The target was the immunity protein Imm1 from Variovorax, possibly a single domain of it, and the starting binder was a 65-residue miniprotein.

Target sequence: MIDVTLNGELRAVASPQALRTALARFDADLPHYELWLCVPDGPSLCMLRSGPDAWLMHLRHPGDPGFTSEGDTARDGVAHYTLSNGQVDEYPLAWCIGLPRCHDAVVHFFASAGGRFDGVAWRES

Starting binder: NKSESRNQLRLAAYHGVSQEALKQVNVDLSKDSEEEREIEFNGKRYLVKWEVRDGILYIRVIELN

Co-folded model of the target and the binder:
């Protein structure tokens, strides 16, 4: 079972199709969010979104420094992200990929019970 | 930038701490509650707060110095 947590709130998600529908609603309803998918004692995936900018972090297990998405390396600067605990952090725009690509990776992780989506260029931390 | 790398590693650590806390908590979603516990994870101490409110579980993590 995959635990899905939006801004610290656990959400019931029954299928990959329900997840894709939920992602479209999250993007429409919220200006920013921190989304986690978690296989208990296994891999986890974070999608961190601020407006049009979003990036991914894949953890192979608890404690893993993880992999981050690699977007357009020519993009300078940062975006500001409001995390579930209210803290605002900065992350490089170069890590950001398009929202449809983020959705594909999130749905793939869910459907594959923790798989890292090959359609994203990943960089080990 | 070292700050951005530190932020990313902290985000990963907070998630790991949350997962550890969920193993230690017998959550009863039928009953509103609020609890907290100190968790040691990767050599650091964290305060984990969780709240059940209207059938929904909320978890927050604060690093202790």
């Amino acid at each position: 079972m995959i635990d899905v947590t939006l801004n610290g709130e656990l959400r019931a998600v029954a299928s990959p199709q329900a997840l894709r529908t939920a992602l479209a609603r999250f993007d429409a309803d919220l200006p920013h969010y921190e989304l986690w998918l978690c296989v208990p004692d296994g891999p986890s995936l974070c999608m961190l979104r601020s407006g049009p900018d979003a990036w991914l972090m894949h953890l192979r297990h608890p404690g893993d420094p993880g992999f981050t998405s690699e977007g357009d390396t020519a993009r300078d600067g940062v975006a500001h992200y409001t995390l579930s605990n209210g803290q605002v952090d900065e992350y490089p725009l170069a890590w950001c990929i398009g929202l449809p690509r983020c959705h594909d990776a999130v749905v793939h992780f869910f459907a594959s019970a923790g798989g890292r989506f090959d359609g994203v260029a990943w960089r080990e931390s | 930038n070292k700050s951005e790398s530190r932020n990313q590693l902290r985000l990963a650590a907070y998630h790991g701490v949350s997962q550890e806390a969920l193993k230690q908590v017998n959550v009863d979603l039928s009953k509103d509650s609020e609890e907290e516990r100190e968790i040691e994870f990767n050599g650091k101490r964290y305060l984990v707060k969780w709240e059940v409110r209207d059938g929904i579980l909320y978890i927050r993590v604060i690093e202790l110095n």

The site lay mostly across the target's strands, where W36, M57, L59 and Y91, joined by W95 from a helix, offered a nonpolar surface bordered by the acidic D41 and D89. The binder laid its first helix over this surface, with its third strand near the target's E9. All structures and binding outcomes here came from computational prediction, and none was measured. Each candidate was compared with the parent sequence, the best design up to that point.

The first candidate carried Q8K in the binder's first helix, and predicted binding was greatly improved. Glutamine had rested against the target's M57, T68 and W95 and hydrogen-bonded to S125 and the P65 backbone. Lysine kept all of this, reached the target's W55, and added a hydrogen bond from its own backbone to Y91. Its longer hydrocarbon stem probably suited these aromatic surroundings. Farther along, the binder's L11 and Y14 gained contact with the target's L83, and Y14 bonded to Q87, although a few peripheral contacts lapsed. This became the parent sequence.

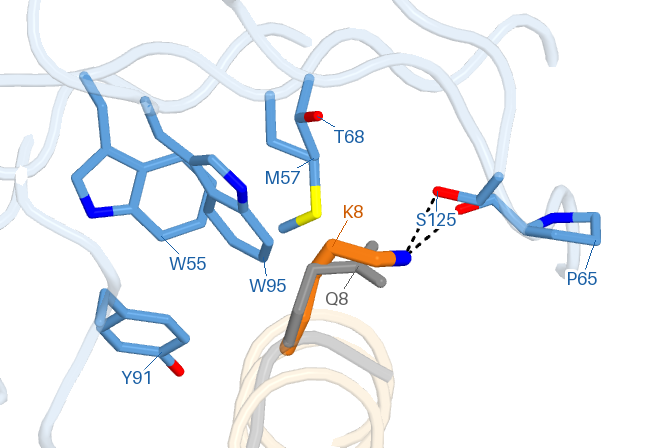
Q8K, with the old side chain in gray, the new one in orange, and target residues including W55, M57 and W95 in blue. Dashes in these pictures mark polar contacts in a single prediction; the text follows the consensus of the predictions, so the two can differ.

E4Y, Y58V and I59A together were predicted to be very damaging. In the helix, tyrosine spread over the target's V78, E90, P92 and W95, where glutamate had met only P92. In the third strand, V58 still touched the target's E9, and A59 kept the backbone bond to G8. However, the binder's N7 lost its bond to the target's E90 backbone, and Y14 its packing on L83 and Q87. Trimming the strand side chains may have weakened the binder's fold, but no edit could be singled out.

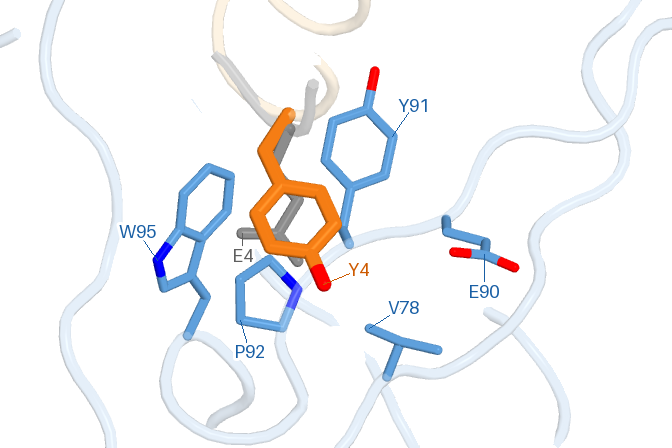
E4Y beside the target's V78, E90, P92 and W95.

With K8Y, R10L and K23P, all in the first helix, predicted binding was sharply reduced. The binder took a different pose, in which Y8 and P23 had no stable partner. The salt bridges from R10 to the target's D89 and from K23 to D41 were gone, and L10 lay instead on the target's W36, C46 and M57. Losing these charges, or putting proline in a helix, could have unsettled the original arrangement.

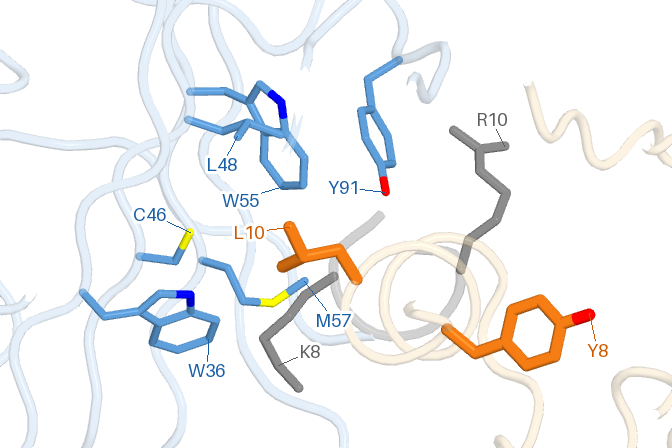
K8Y and R10L near the target's W36, C46, W55 and M57, with the old binder laid onto the new pose.

The combination of E4I, K8I and G16V was predicted to improve binding. I4 extended glutamate's contact with the target's P92 to E90 and W95. I8 gave up lysine's hydrogen bonds and its contact with T68, but stayed against W55, M57 and W95. V16 reached the target's P62, where glycine had offered nothing, and the binder's L11 now also met W55. Nonpolar packing seemed to outweigh the lost polar bonds, though the credit belonged to the edits as a set. All three were carried forward in the new parent sequence.

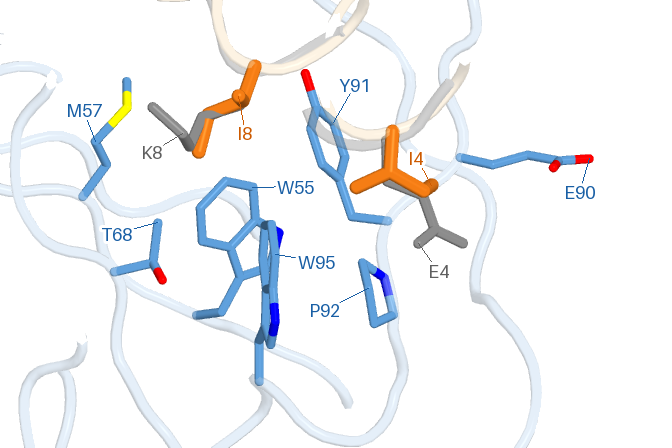
K8I and E4I among the target's W55, M57, E90, P92 and W95.

I62T, in the third strand, left predicted binding unchanged. Isoleucine had made no lasting contact and threonine only grazed the target's N85, so the position appeared peripheral. The edit was not kept.

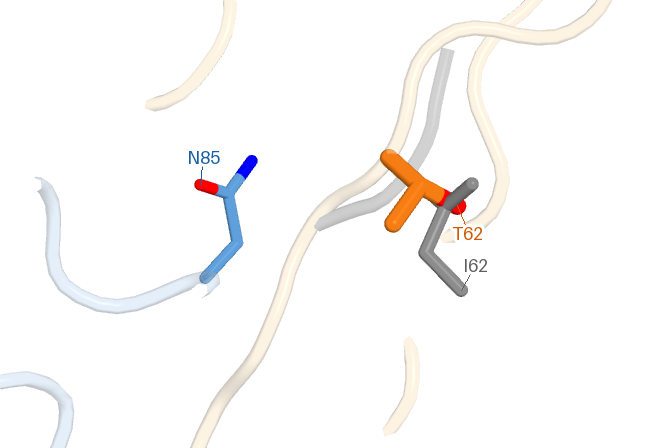
I62T near the target's N85.

N1S was predicted to be tolerated. Neither asparagine nor serine at the binder's amino terminus engaged the target, and the parent sequence stood.

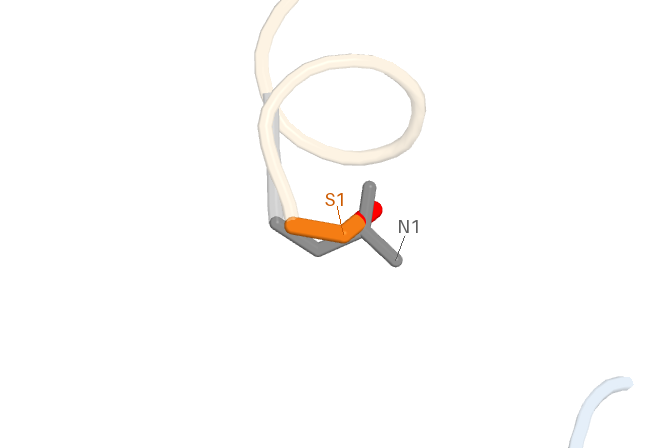
N1S, with no target residue near enough to be drawn.

On its own, I8E was predicted to impair binding severely. Isoleucine had sat against the target's W55, M57 and W95, whereas with glutamate no reliable pose emerged. The likely cost was burying a carboxylate among nonpolar side chains. Lysine had been charged too, but its longer stem could cover that surface while its tip reached polar partners.

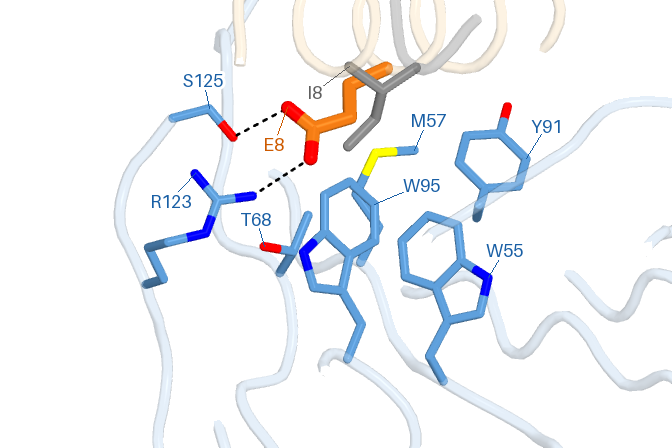
I8E with the target's W55, M57, Y91 and W95.

The next candidate combined I4M, L57G and Y58R, and predicted binding fell steeply. Methionine held only the target's P92, letting go of E90 and W95. G57 kept its backbone bond to the target's L10 but lost leucine's packing there, while R58 added a salt bridge to E9. The binder's L11, A12 and Y14 also lost contact with the target's W55, M57 and L83, respectively. Glycine may have loosened the strand, and the new salt bridge evidently did not make up for the losses.

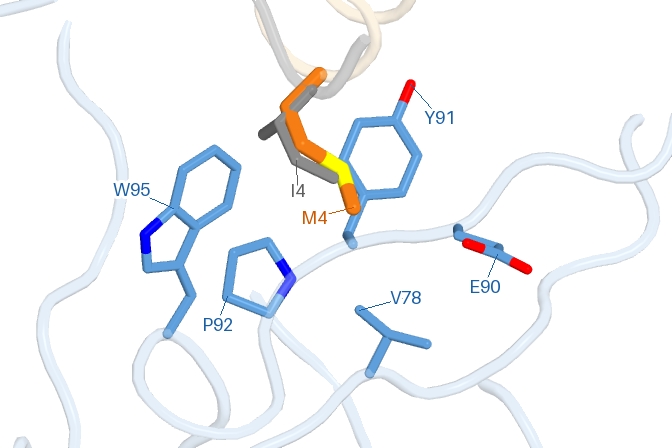
I4M beside the target's E90, P92 and W95.

N7Q, Y14Q and N42K made no real difference to predicted binding. Q7 reproduced asparagine's packing on the target's D89 and Y91 and its hydrogen bonds to E90 and Y91. Q14 lost tyrosine's contact with L83 but still bonded to Q87, and K42, in a previously uninvolved loop, just brushed G63. The binder's E20 came near the like-charged target D41, and I4 and A12 slipped off the target's E90 and M57. The preserved hydrogen bonds may explain the tolerance. None of the edits was retained.

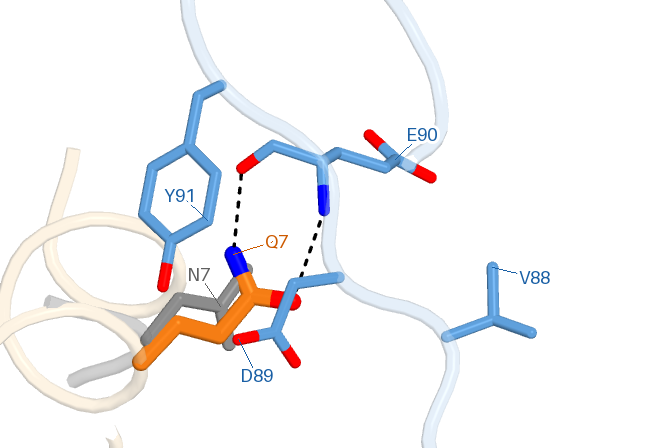
N7Q alongside the target's D89, E90 and Y91.

Predicted binding was reduced by I4R, K23R and F41A. R4 touched the target's W95 but no longer E90 or P92, and R23 barely reached D41, with which lysine had formed a salt bridge. In the first strand, alanine removed F41's faint contact with the target's G63. The helix thus had a poorer hold at both ends, a plausible cause, though the edits were not separated.

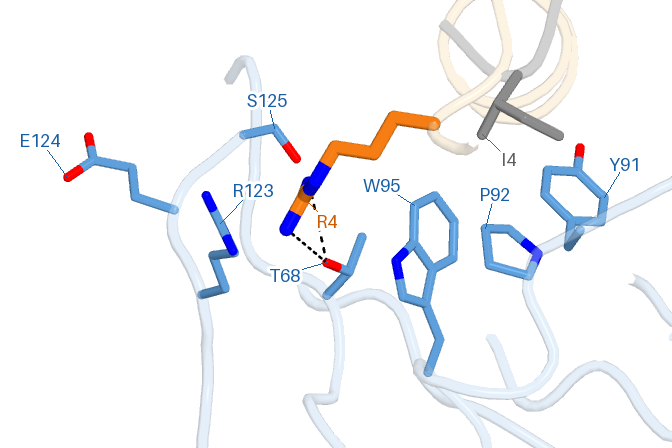
I4R near the target's Y91, P92 and W95.

R60I, in the third strand, was predicted to be tolerated but brought no gain. Isoleucine leaned on the target's N85 as arginine had, suggesting that this contact did not need a charge.

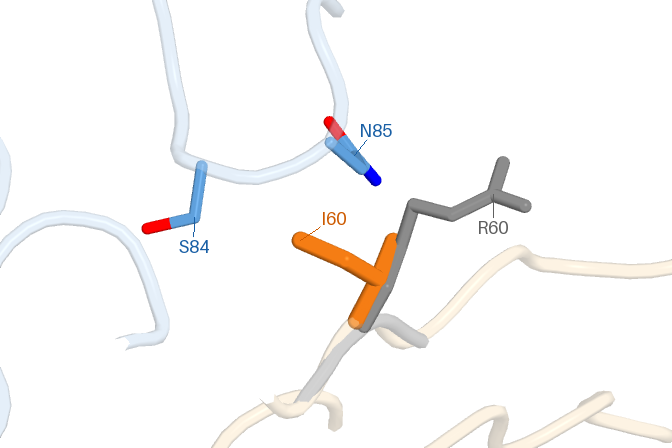
R60I next to the target's S84 and N85.

Together, R10N, A12E and V16F were predicted to be highly damaging, and no credible pose remained. In the parent sequence, R10 had paired with the target's D89, A12 had fitted against M57 and L59, and V16 had met P62. Asparagine could not form that salt bridge, glutamate brought charge to a nonpolar spot, and phenylalanine added bulk. Any of these might have been responsible.

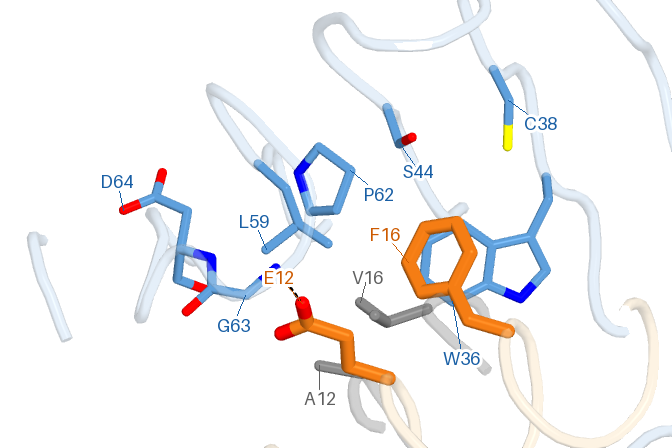
A12E and V16F with the target's W36, L59 and P62.

Predicted binding was unchanged by Y14M. Tyrosine had lain on the target's L83 and hydrogen-bonded to Q87, while methionine only skimmed L83, N85 and Q87. Neither the ring nor that hydrogen bond therefore seemed essential, and the parent sequence was retained.

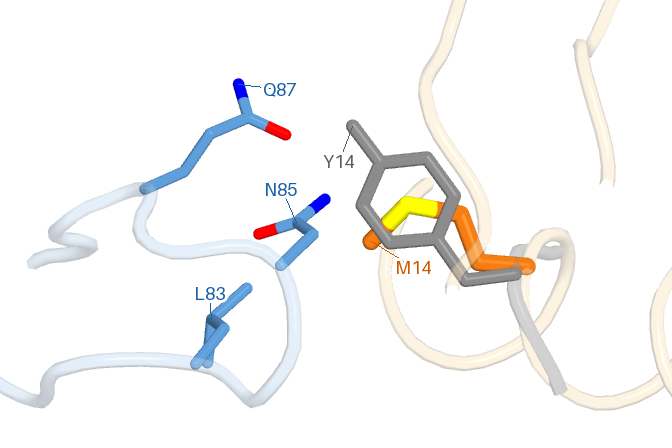
Y14M near the target's L83, N85 and Q87.

I56T also left predicted binding where it was. Threonine, similarly branched and comfortable in a strand, kept isoleucine's contact with the target's E9. The binder's A12 lost touch with the target's M57 at no apparent cost, and the edit was not adopted.

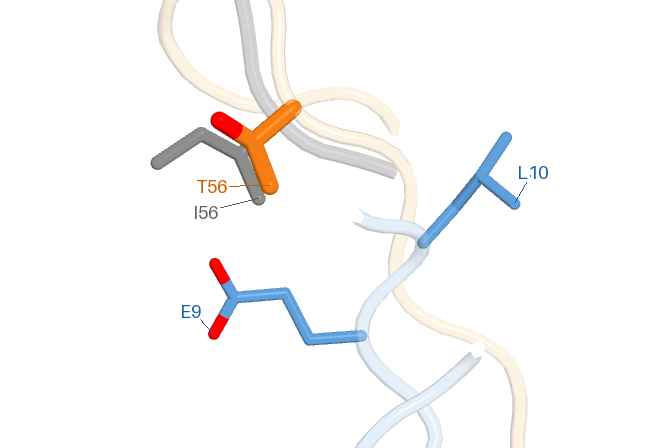
I56T beside the target's E9 and L10.

The edit R10K was predicted to impair binding. Lysine still formed the salt bridge to the target's D89, and the binder's I8 gained contact with Y91. I4 and A12 left the target's E90 and M57, but the same losses had been tolerated earlier, so the contacts did not explain the result. Arginine's broad guanidinium group may simply have held the carboxylate better.

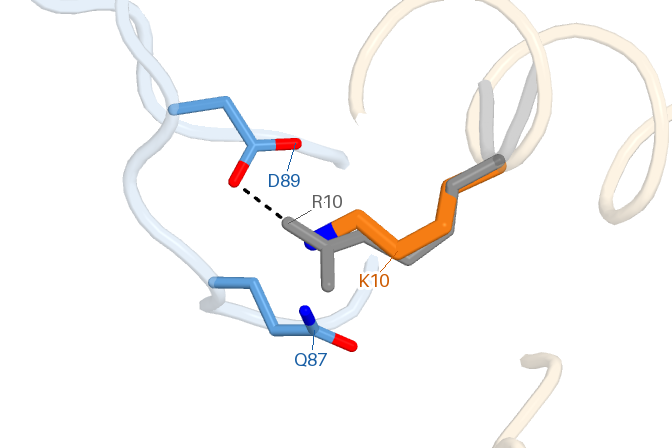
R10K with the target's Q87 and D89.

A12W, H15F and I56N strongly reduced predicted binding, leaving no trustworthy pose. A12 had sat close against the target's M57 and L59, probably with little room for tryptophan. H15 had rested on W36 and C38 and hydrogen-bonded to S44, a bond phenylalanine could not make. I56 had touched the target's E9. Because that position had accepted threonine, the helix edits were the likelier culprits, though neither was tested alone.

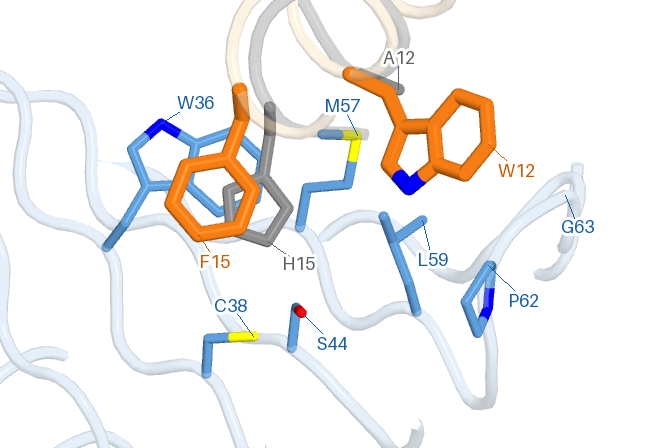
H15F and A12W among the target's W36, C38, S44, M57 and L59.

For R10L, Q19Y and V61D, the predicted damage was large, and the binder could not be placed with confidence. Leucine removed the charge that had paired with the target's D89, and tyrosine enlarged a helix residue that had lain against C38. Aspartate, a poor strand former, replaced the valine whose backbone had bonded to the target's N85. Every replacement of R10 had accompanied weaker predicted binding, but its share here was uncertain.

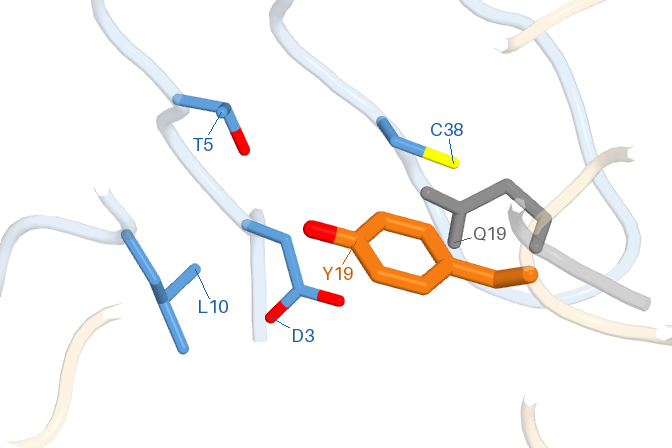
Q19Y near the target's D3, T5, L10 and C38, with the variant laid onto the earlier design's pose.

I4V was predicted to be tolerated. The shorter valine lost isoleucine's contact with the target's E90 but kept P92 and W95, which suggested that these were the more useful partners. With no gain, isoleucine stayed.

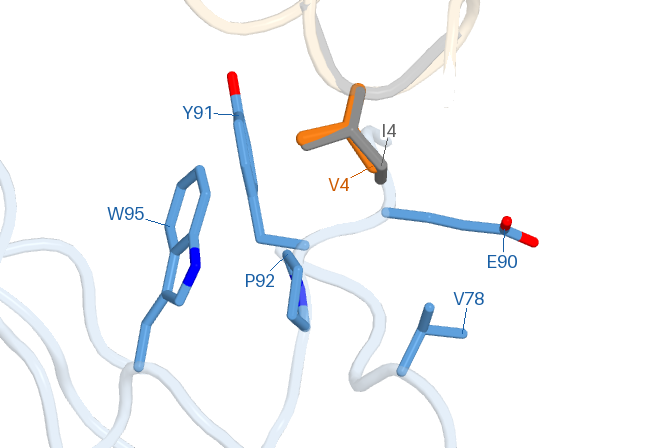
I4V beside the target's E90, P92 and W95.

The best design overall was the fourth candidate, which differed from the start by E4I, Q8I and G16V. Its predicted binding was greatly improved over the starting binder, and its interface was modelled with confidence.

Final binder: NKSISRNILRLAAYHVVSQEALKQVNVDLSKDSEEEREIEFNGKRYLVKWEVRDGILYIRVIELN

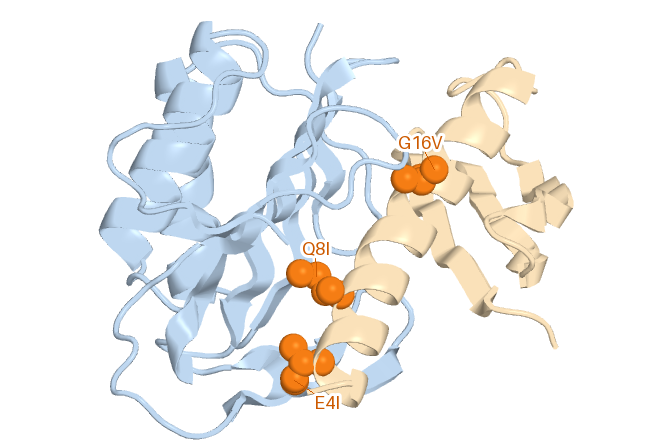
The final complex, with the target in pale blue, the binder in pale orange, and side chains that differ from the start as orange spheres.

For this target, the predictions favored a helix presenting compact nonpolar side chains to the central surface. Binder position 8 needed hydrocarbon against the target's W55, M57 and W95, supplied by isoleucine or a lysine stem, and glutamate there was strongly disfavored. Position 4 suited isoleucine or valine against the target's P92 and W95. The binder's L11, A12 and V16 completed this face, although L11 was never varied.

Around it, the predictions favored arginine at binder position 10, even over lysine, opposite the target's D89. The best design also kept an amide at position 7 bonding to the target's E90 backbone, H15 bonding to S44, and K23 paired with D41. The binder's third strand added backbone hydrogen bonds through L57, I59 and V61 to the target's L10, G8 and N85. On evidence from combined edits only, it seemed best to avoid bulk or charge at binder position 12, proline in the helix, and glycine, alanine or aspartate in place of those strand residues. Binder positions 1, 14, 56, 60 and 62 accepted the substitutions tried singly, with no predicted gain.